# Fitting a nanobody to the strand face of glycine cleavage system H protein

This site on the glycine cleavage system H protein posed a problem of mixed chemistry. Acidic side chains, small hydroxyl groups and exposed backbone lay beside a few hydrophobic patches. A binder had to compensate the polar groups for the water it displaced while also covering the nonpolar surface.

Target sequence: MSIPTDRTYSETHEWLKVEGDVLTIGLTSYAVDQLTDVTFAEMQPVGTEIGAGDSIGEVESVKTSSDVYSPVGGEIIEVNDEVESSPEILNSDPFEAGWLVKIKISDQGSLGDAMDAEAYSASIA

Starting nanobody (VHH): QVQLQESGGGLEQAGDSLRLSCAASGLTFSNSARGWFRQAPGKEREFVAYISSFSGRTYYTNSVKGRFTISRDNAKNTVYLQMNSLKPEDTAVYYCARIGQFFDYETGTGAAYWGQGTQVTVSS

Modelled complex:
Amino acid sequence: MSIPTDRTYSETHEWLKVEGDVLTIGLTSYAVDQLTDVTFAEMQPVGTEIGAGDSIGEVESVKTSSDVYSPVGGEIIEVNDEVESSPEILNSDPFEAGWLVKIKISDQGSLGDAMDAEAYSASIA
Amino acid sequence: QVQLQESGGGLEQAGDSLRLSCAASGLTFSNSARGWFRQAPGKEREFVAYISSFSGRTYYTNSVKGRFTISRDNAKNTVYLQMNSLKPEDTAVYYCARIGQFFDYETGTGAAYWGQGTQVTVSS
Repeated sequence: MSIPTDRTYSETHEWLKVEGDVLTIGLTSYAVDQLTDVTFAEMQPVGTEIGAGDSIGEVESVKTSSDVYSPVGGEIIEVNDEVESSPEILNSDPFEAGWLVKIKISDQGSLGDAMDAEAYSASIA
Repeated sequence: QVQLQESGGGLEQAGDSLRLSCAASGLTFSNSARGWFRQAPGKEREFVAYISSFSGRTYYTNSVKGRFTISRDNAKNTVYLQMNSLKPEDTAVYYCARIGQFFDYETGTGAAYWGQGTQVTVSS
């Protein structure tokens, strides 16, 4: 699947989809490819207050671990429990079923610096 | 700027225990994964132990499993390395680091923001 054009992207390989004051975050196919077969995922729970730039979760494979970061501060209001139950969803469908958290934004942080799909595709080429 | 400061090193005898601390300082500190590394004289820096940001998951290089324990206190922004049953081959400068993305447990690739190190010397 190509890089979706309906969202923006961080330098740390999260995709960022804003709807009103809610940010949905997931990992790009590039990030997942660097991890290889994902075996574990855990996000901070609903109700957690986070600061801009904070780690909101972690993802692991057999040999690799990586934090997931948020460019915004706010409250985690949804977590995708299906990814925690079946982390391989990240390998098969990172841009749709593989969404990780939804955050109610209180601090825009670095959201305005995020890349569009063309810029992100260039950064990972 | 975040700075990491190791402390607690010293001269020990084989079989002794020692606890290292790694405190973070600065105005802003993200809750990220941490690692301990060590460098013996004339050798490359090697991975020792890893602790995740919030899940409590840990990983150790084979030579320290069962003897060393990494832990963290997020309220104090501090990571610890409890070193039990010390051996002369544990002699090294011990460094802590913030773990970046795509950290490889076997090689230690992905570590950044190194501390200045604390010397641990174990005599036979």

All structures and outcomes here were predicted by computation, and none was checked by experiment. Numbering runs sequentially along each chain and follows no antibody scheme.

In the starting model, CDR2 faced the target's acidic E58 and E60, while CDR3 ran along target residues K63 to S66 and set its F102 against target H13, A31, Q34 and L35. Each trial made one or two replacements in the best binder so far, called the parent.

## CDR3 and the target's lysine loop

In trial 1, Y105R was predicted to be beneficial. The tyrosine had hydrogen-bonded to target E60 and lain against target K63, T64 and S65. Arginine kept the main-chain bond to K63 and added hydrogen bonds to the backbone of target S61, V62 and T64, as well as to S65. Its several donors probably suited the loop's carbonyls better than a single hydroxyl did. Although binder Y50 and F102 each lost a bond to target S65, this variant became the parent.

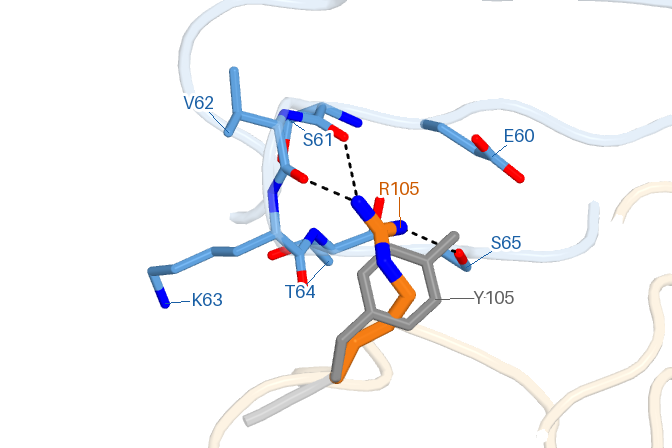
Y105R beside target residues E60 to S65, with the old side chain in gray, the new one in orange and the target in blue. Here and below, any dashes link polar atoms that lie close in one sampled model; the text counts only contacts that most of the models share.

## CDR1 and the interface rim

Trial 2, N31S, was predicted to be neutral. Asparagine had hydrogen-bonded to the backbone of target S55, which the shorter serine only grazed. That bond apparently mattered little in this setting, and the parent was kept.

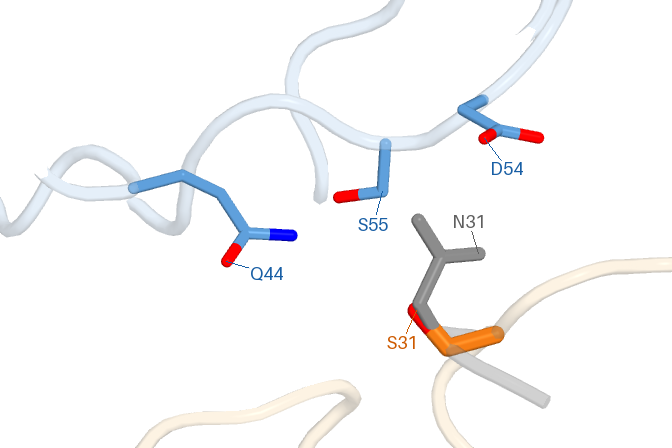
N31S near target Q44, D54 and S55.

Trial 3 paired N31S with T109Y and came out level with the parent. Serine again gave up the bond to target S55, and CDR3 position 109 made no lasting contact as threonine or tyrosine. Neither replacement was kept.

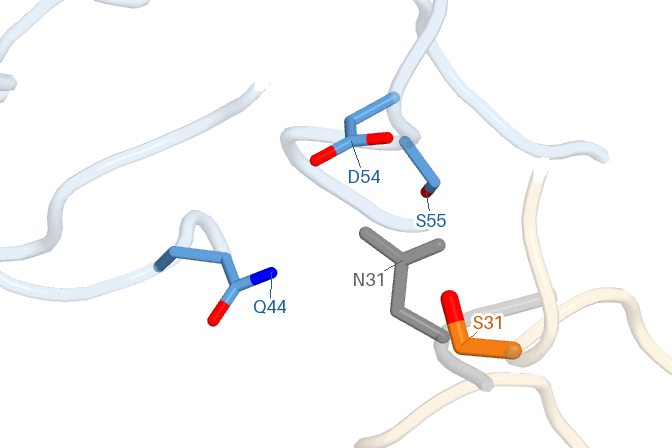
N31S with target Q44, D54 and S55 drawn.

S32N and R34F, combined in trial 4, were predicted to be advantageous. Binder S32 had just brushed target D67, and N32 made no stable contact; position 34 made none before or after. However, neighbouring N31 gained a hydrogen bond to target D54, suggesting an indirect effect on how CDR1 sat. The two contributions could not be separated, and both were carried forward.

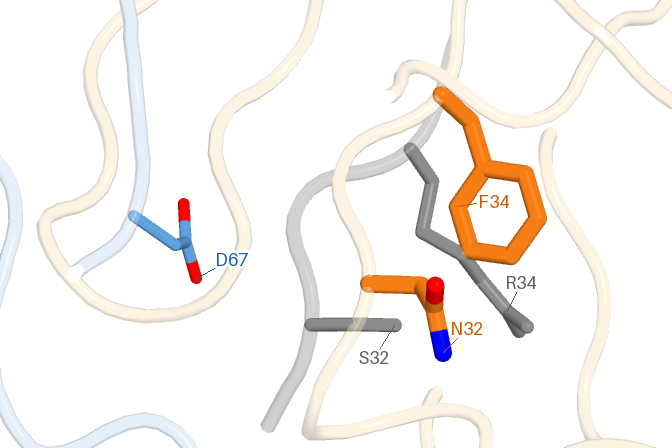
S32N and R34F, shown with target D67.

Trial 5, N31R with Y50P, was predicted to be strongly deleterious. Arginine formed a salt bridge with target D54 in place of the asparagine's hydrogen bonds to target D54 and S55. Proline lost the tyrosine's packing on target S65, and binder S53 and F54 lost their hydrogen bonds to target E58. Proline, which lacks a backbone NH, may have distorted the strand leading into CDR2, but neither replacement was tested alone. The pair was discarded.

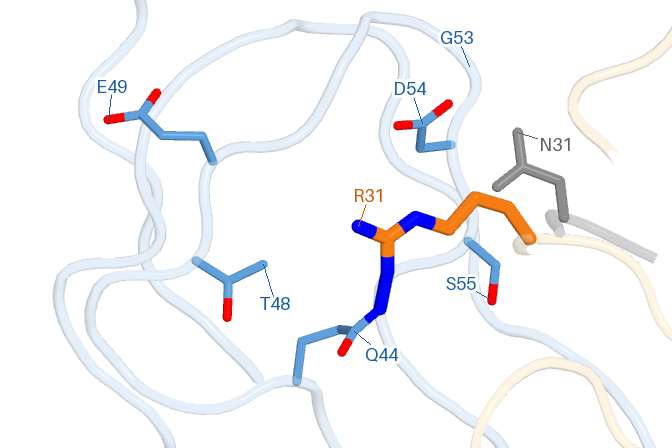
N31R among target Q44, T48, E49, G53, D54 and S55.

## The CDR loops along the target's strands

The reversion R105Y in trial 6 was inferior by the score. Tyrosine packed along target K63 to S65, and binder Y50 and F102 recovered their bonds to S65, but the arginine's bonds to the backbone of target S61 and V62 disappeared. This supported the inference that the loop favored hydrogen-bond donors over an aromatic cover. R105 stayed.

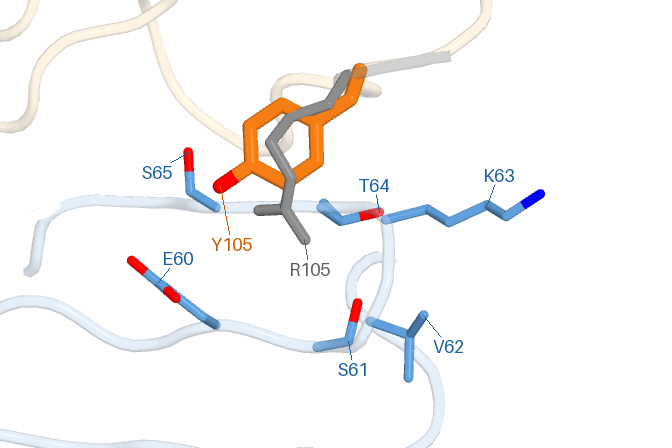
R105Y beside target residues E60 to S65.

Trial 7 applied N31S to the parent that now carried N32 and F34, and it was predicted to be beneficial. Serine traded hydrogen bonds to target D54 and S55 for simple packing on both. Elsewhere, binder S55 met target F40, binder G100 formed a main-chain bond with target D67, and binder R105 packed on target T64. A smaller side chain may have let the loops settle closer. Since this replacement had been neutral earlier, its value seemed to depend on its neighbours. S31 entered the parent.

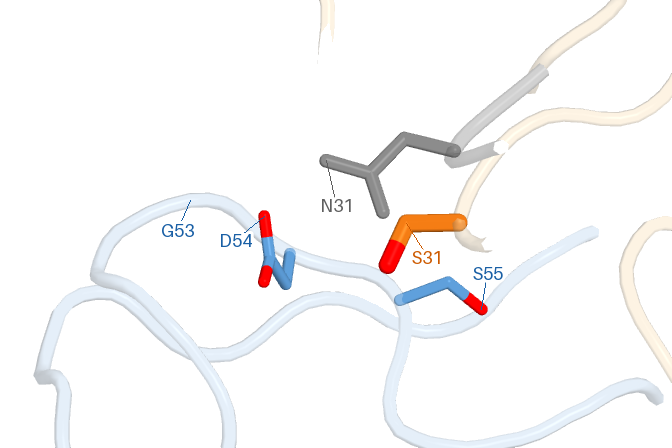
N31S near target G53, D54 and S55.

In trial 8, S31G with Y59N was far inferior by the score. Glycine kept only glancing contact with target S55 and D67, while N59 lost both the hydrogen bond and the packing that tyrosine had made with target E60. Binder R105 also let go of target T64. Both replacements shortened contacting side chains, so either could have been responsible, and neither was retained.

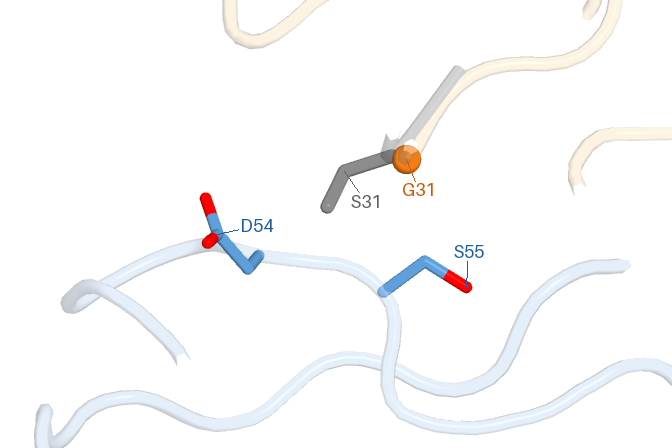
S31G beside target D54 and S55.

S53N with R105S, in trial 9, was predicted to be severely damaging. No reliable binding pose emerged, so new contacts could not be assigned. In the parent, binder S53 had hydrogen-bonded to target E58 and D67, and R105 had engaged target S61 to S65. Disturbing two polar anchors together plausibly explained the result, and the parent stood.

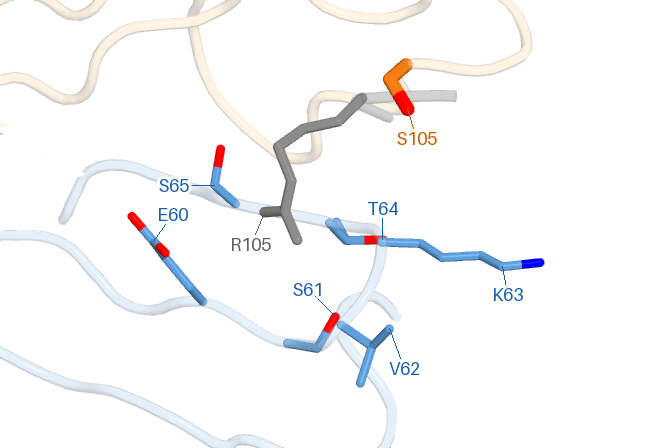
R105S with target residues E60 to S65.

Trial 10, F103G, was predicted to be deleterious. Both residues made the same main-chain bond with target S65, so direct contact did not explain the difference. Binder G100 lost its bond to target D67 and binder E106 its packing on target K63, though new hydrogen bonds appeared elsewhere. The phenylalanine may have supported the shape of CDR3, which glycine would leave more flexible. F103 was retained.

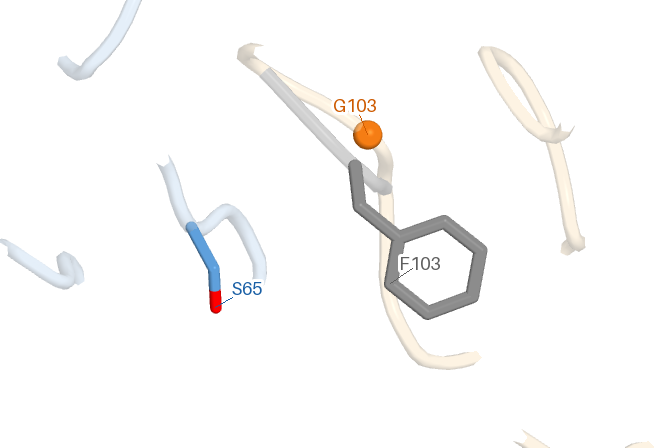
F103G next to target S65.

For trial 11, Q101L with A112I was superior by the score. Leucine gave up the glutamine's hydrogen bond to the backbone of target T12 but still packed on target T12 and Y69, where a methyl group and an aromatic ring could suit a nonpolar partner. Position 112 had no persistent target contact in either form, and binder S31 gained a bond to the backbone of target S55. The gain could not be assigned to one replacement, and both joined the parent.

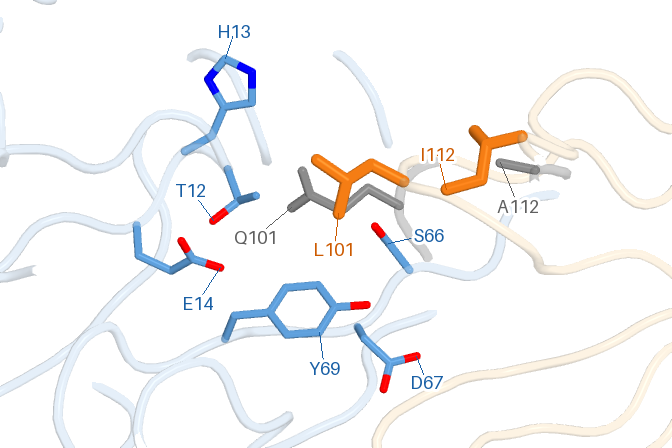
Q101L and A112I, shown with target T12, H13, E14, S66, D67 and Y69.

## CDR2 and the acidic strand

Trial 12 introduced S53K and G100N, which together were predicted to be highly damaging. Lysine rested on target S55 and D67 without forming a salt bridge, and the serine's hydrogen bonds to target E58 and D67 were lost. Binder F54 also lost its backbone bond to target E58. Position 100 went from slight contact with target S65 to none that lasted. A compact hydroxyl probably fitted between the acids better than a long cation, although G100N may have contributed. Both were dropped.

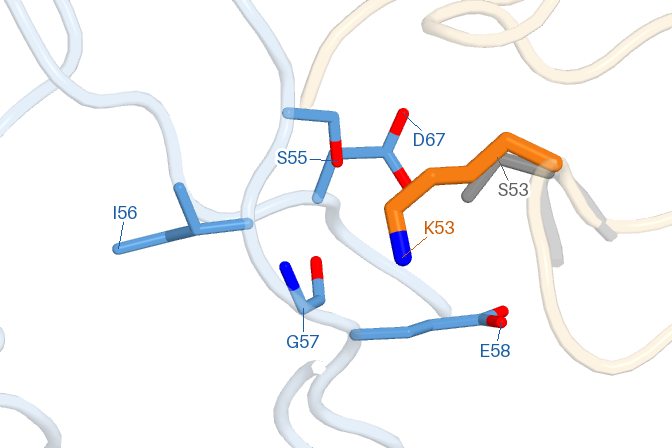
S53K among target S55, I56, G57, E58 and D67.

F54N with D104W, in trial 13, fell far below the parent by the score. Phenylalanine had covered target E42, M43, Q44, G57 and E58, whereas asparagine packed only on Q44, while keeping the backbone bond to E58. Tryptophan contacted target T36, K63 and T64 but removed the aspartate's salt bridge with K63. The added bulk apparently could not offset losing both a broad aromatic contact and a charge pair, and the parent was unchanged.

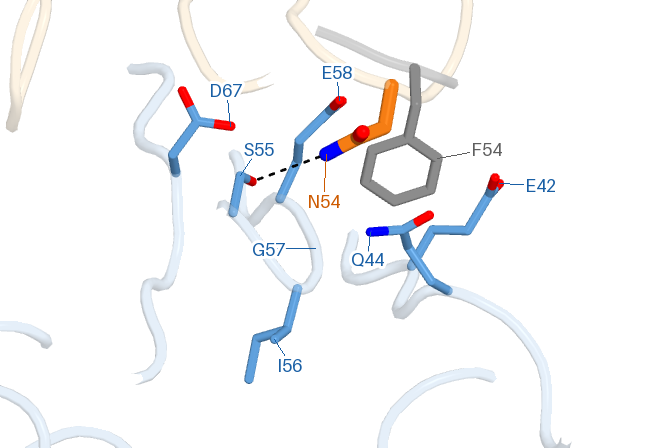
F54N with target E42, Q44, S55, I56, G57, E58 and D67.

## CDR3 and the flanking CDR1

In trial 14, T109A was predicted to be tolerated, with no clear gain. Neither side chain held a contact with the target, consistent with the indifference seen when tyrosine occupied this position. T109 remained.

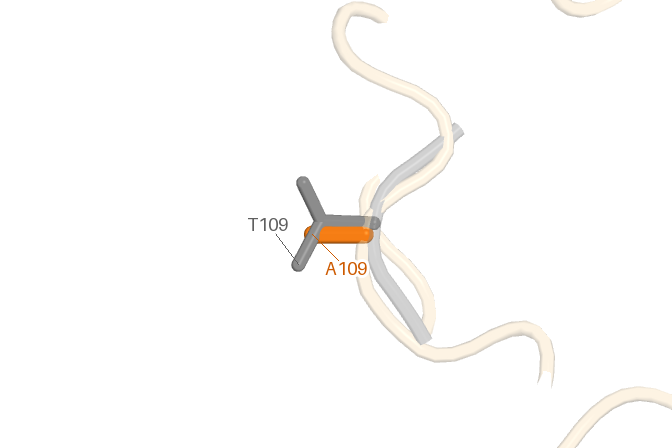
T109A, with no target residue close enough to be drawn.

Trial 15, F103S with D104Q, was predicted to be strongly deleterious. The variant could not be placed on the target with confidence. It had lost the ring at position 103 and the charge that paired with target K63. Both positions had featured in earlier losses, but their shares here were unresolved, and the pair was set aside.

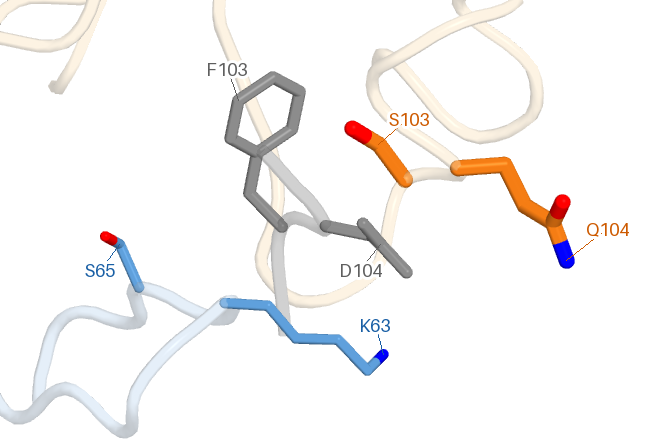
D104Q and F103S, laid onto the earlier design's pose, with target K63 and S65.

The double reversion in trial 16, L101Q with R105Y, was inferior by the score. Glutamine regained its bond to the backbone of target T12. Tyrosine again lacked the arginine's bonds to the backbone of target S61, V62 and T64, and binder D104 lost its salt bridge with target K63. R105Y had been deleterious alone, so this trial did not establish a preference at position 101. L101 and R105 were kept.

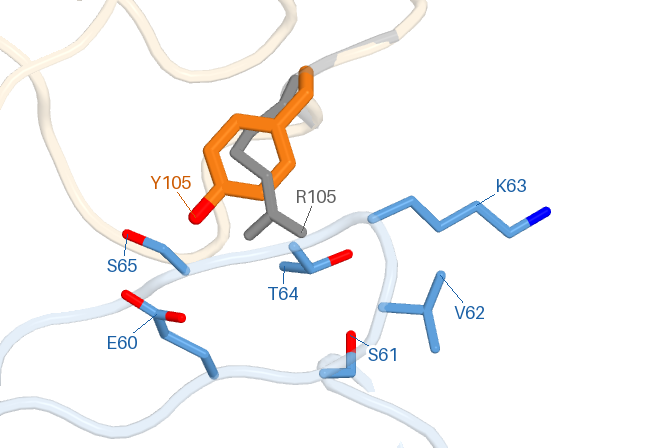
R105Y against target residues E60 to S65.

S31T, in trial 17, was predicted to be damaging. Threonine still packed on target D54 and S55 but lacked the serine's hydrogen bond to the S55 backbone, and a new contact between binder F54 and target I56 did not compensate. The extra methyl group may have hindered a close fit. Serine stayed.

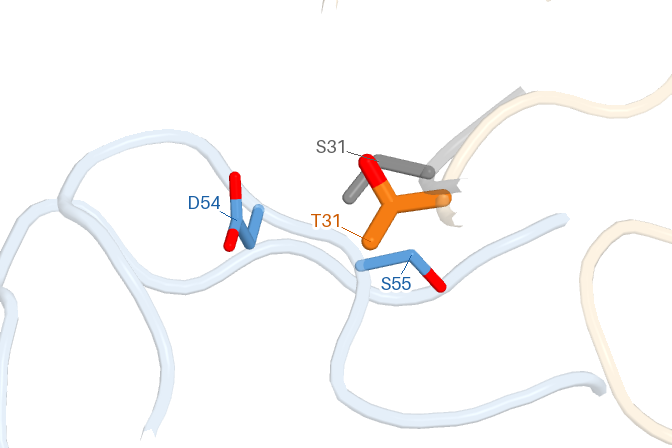
S31T beside target D54 and S55.

## What the target favored

The best design was the one from trial 11, carrying N31S, S32N, R34F, Q101L, Y105R and A112I. It was far superior to the start by the score, and its interface was predicted with confidence.

Final nanobody: QVQLQESGGGLEQAGDSLRLSCAASGLTFSSNAFGWFRQAPGKEREFVAYISSFSGRTYYTNSVKGRFTISRDNAKNTVYLQMNSLKPEDTAVYYCARIGLFFDRETGTGAIYWGQGTQVTVSS

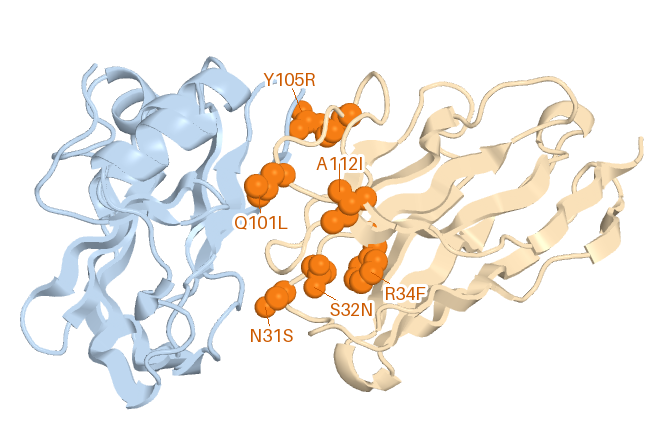
The final complex, with the target in pale blue, the binder in pale orange and side chains that differ from the start as orange spheres.

The predictions favored arginine at binder position 105, bonding to the backbone of the target's S61 to T64 loop, with an acidic D104 beside it to pair with target K63. In CDR2, they were consistent with a small hydroxyl at 53 for target E58 and D67, a broad aromatic at 54, and tyrosines at 50 and 59 facing target S65 and E60, although these positions were changed only in pairs. Binder S55, R57 and F102 also carried the modelled interface but were never varied.

Position 31 favored serine once N32 and F34 were present, and position 103 favored phenylalanine over glycine. Leucine at 101 was compatible with target T12 and Y69, while position 109 appeared permissive. The predictions argued against tyrosine at 105, threonine at 31, and combinations that shortened the aromatic side chains, removed the charge at 104, enlarged 53 or put proline at 50.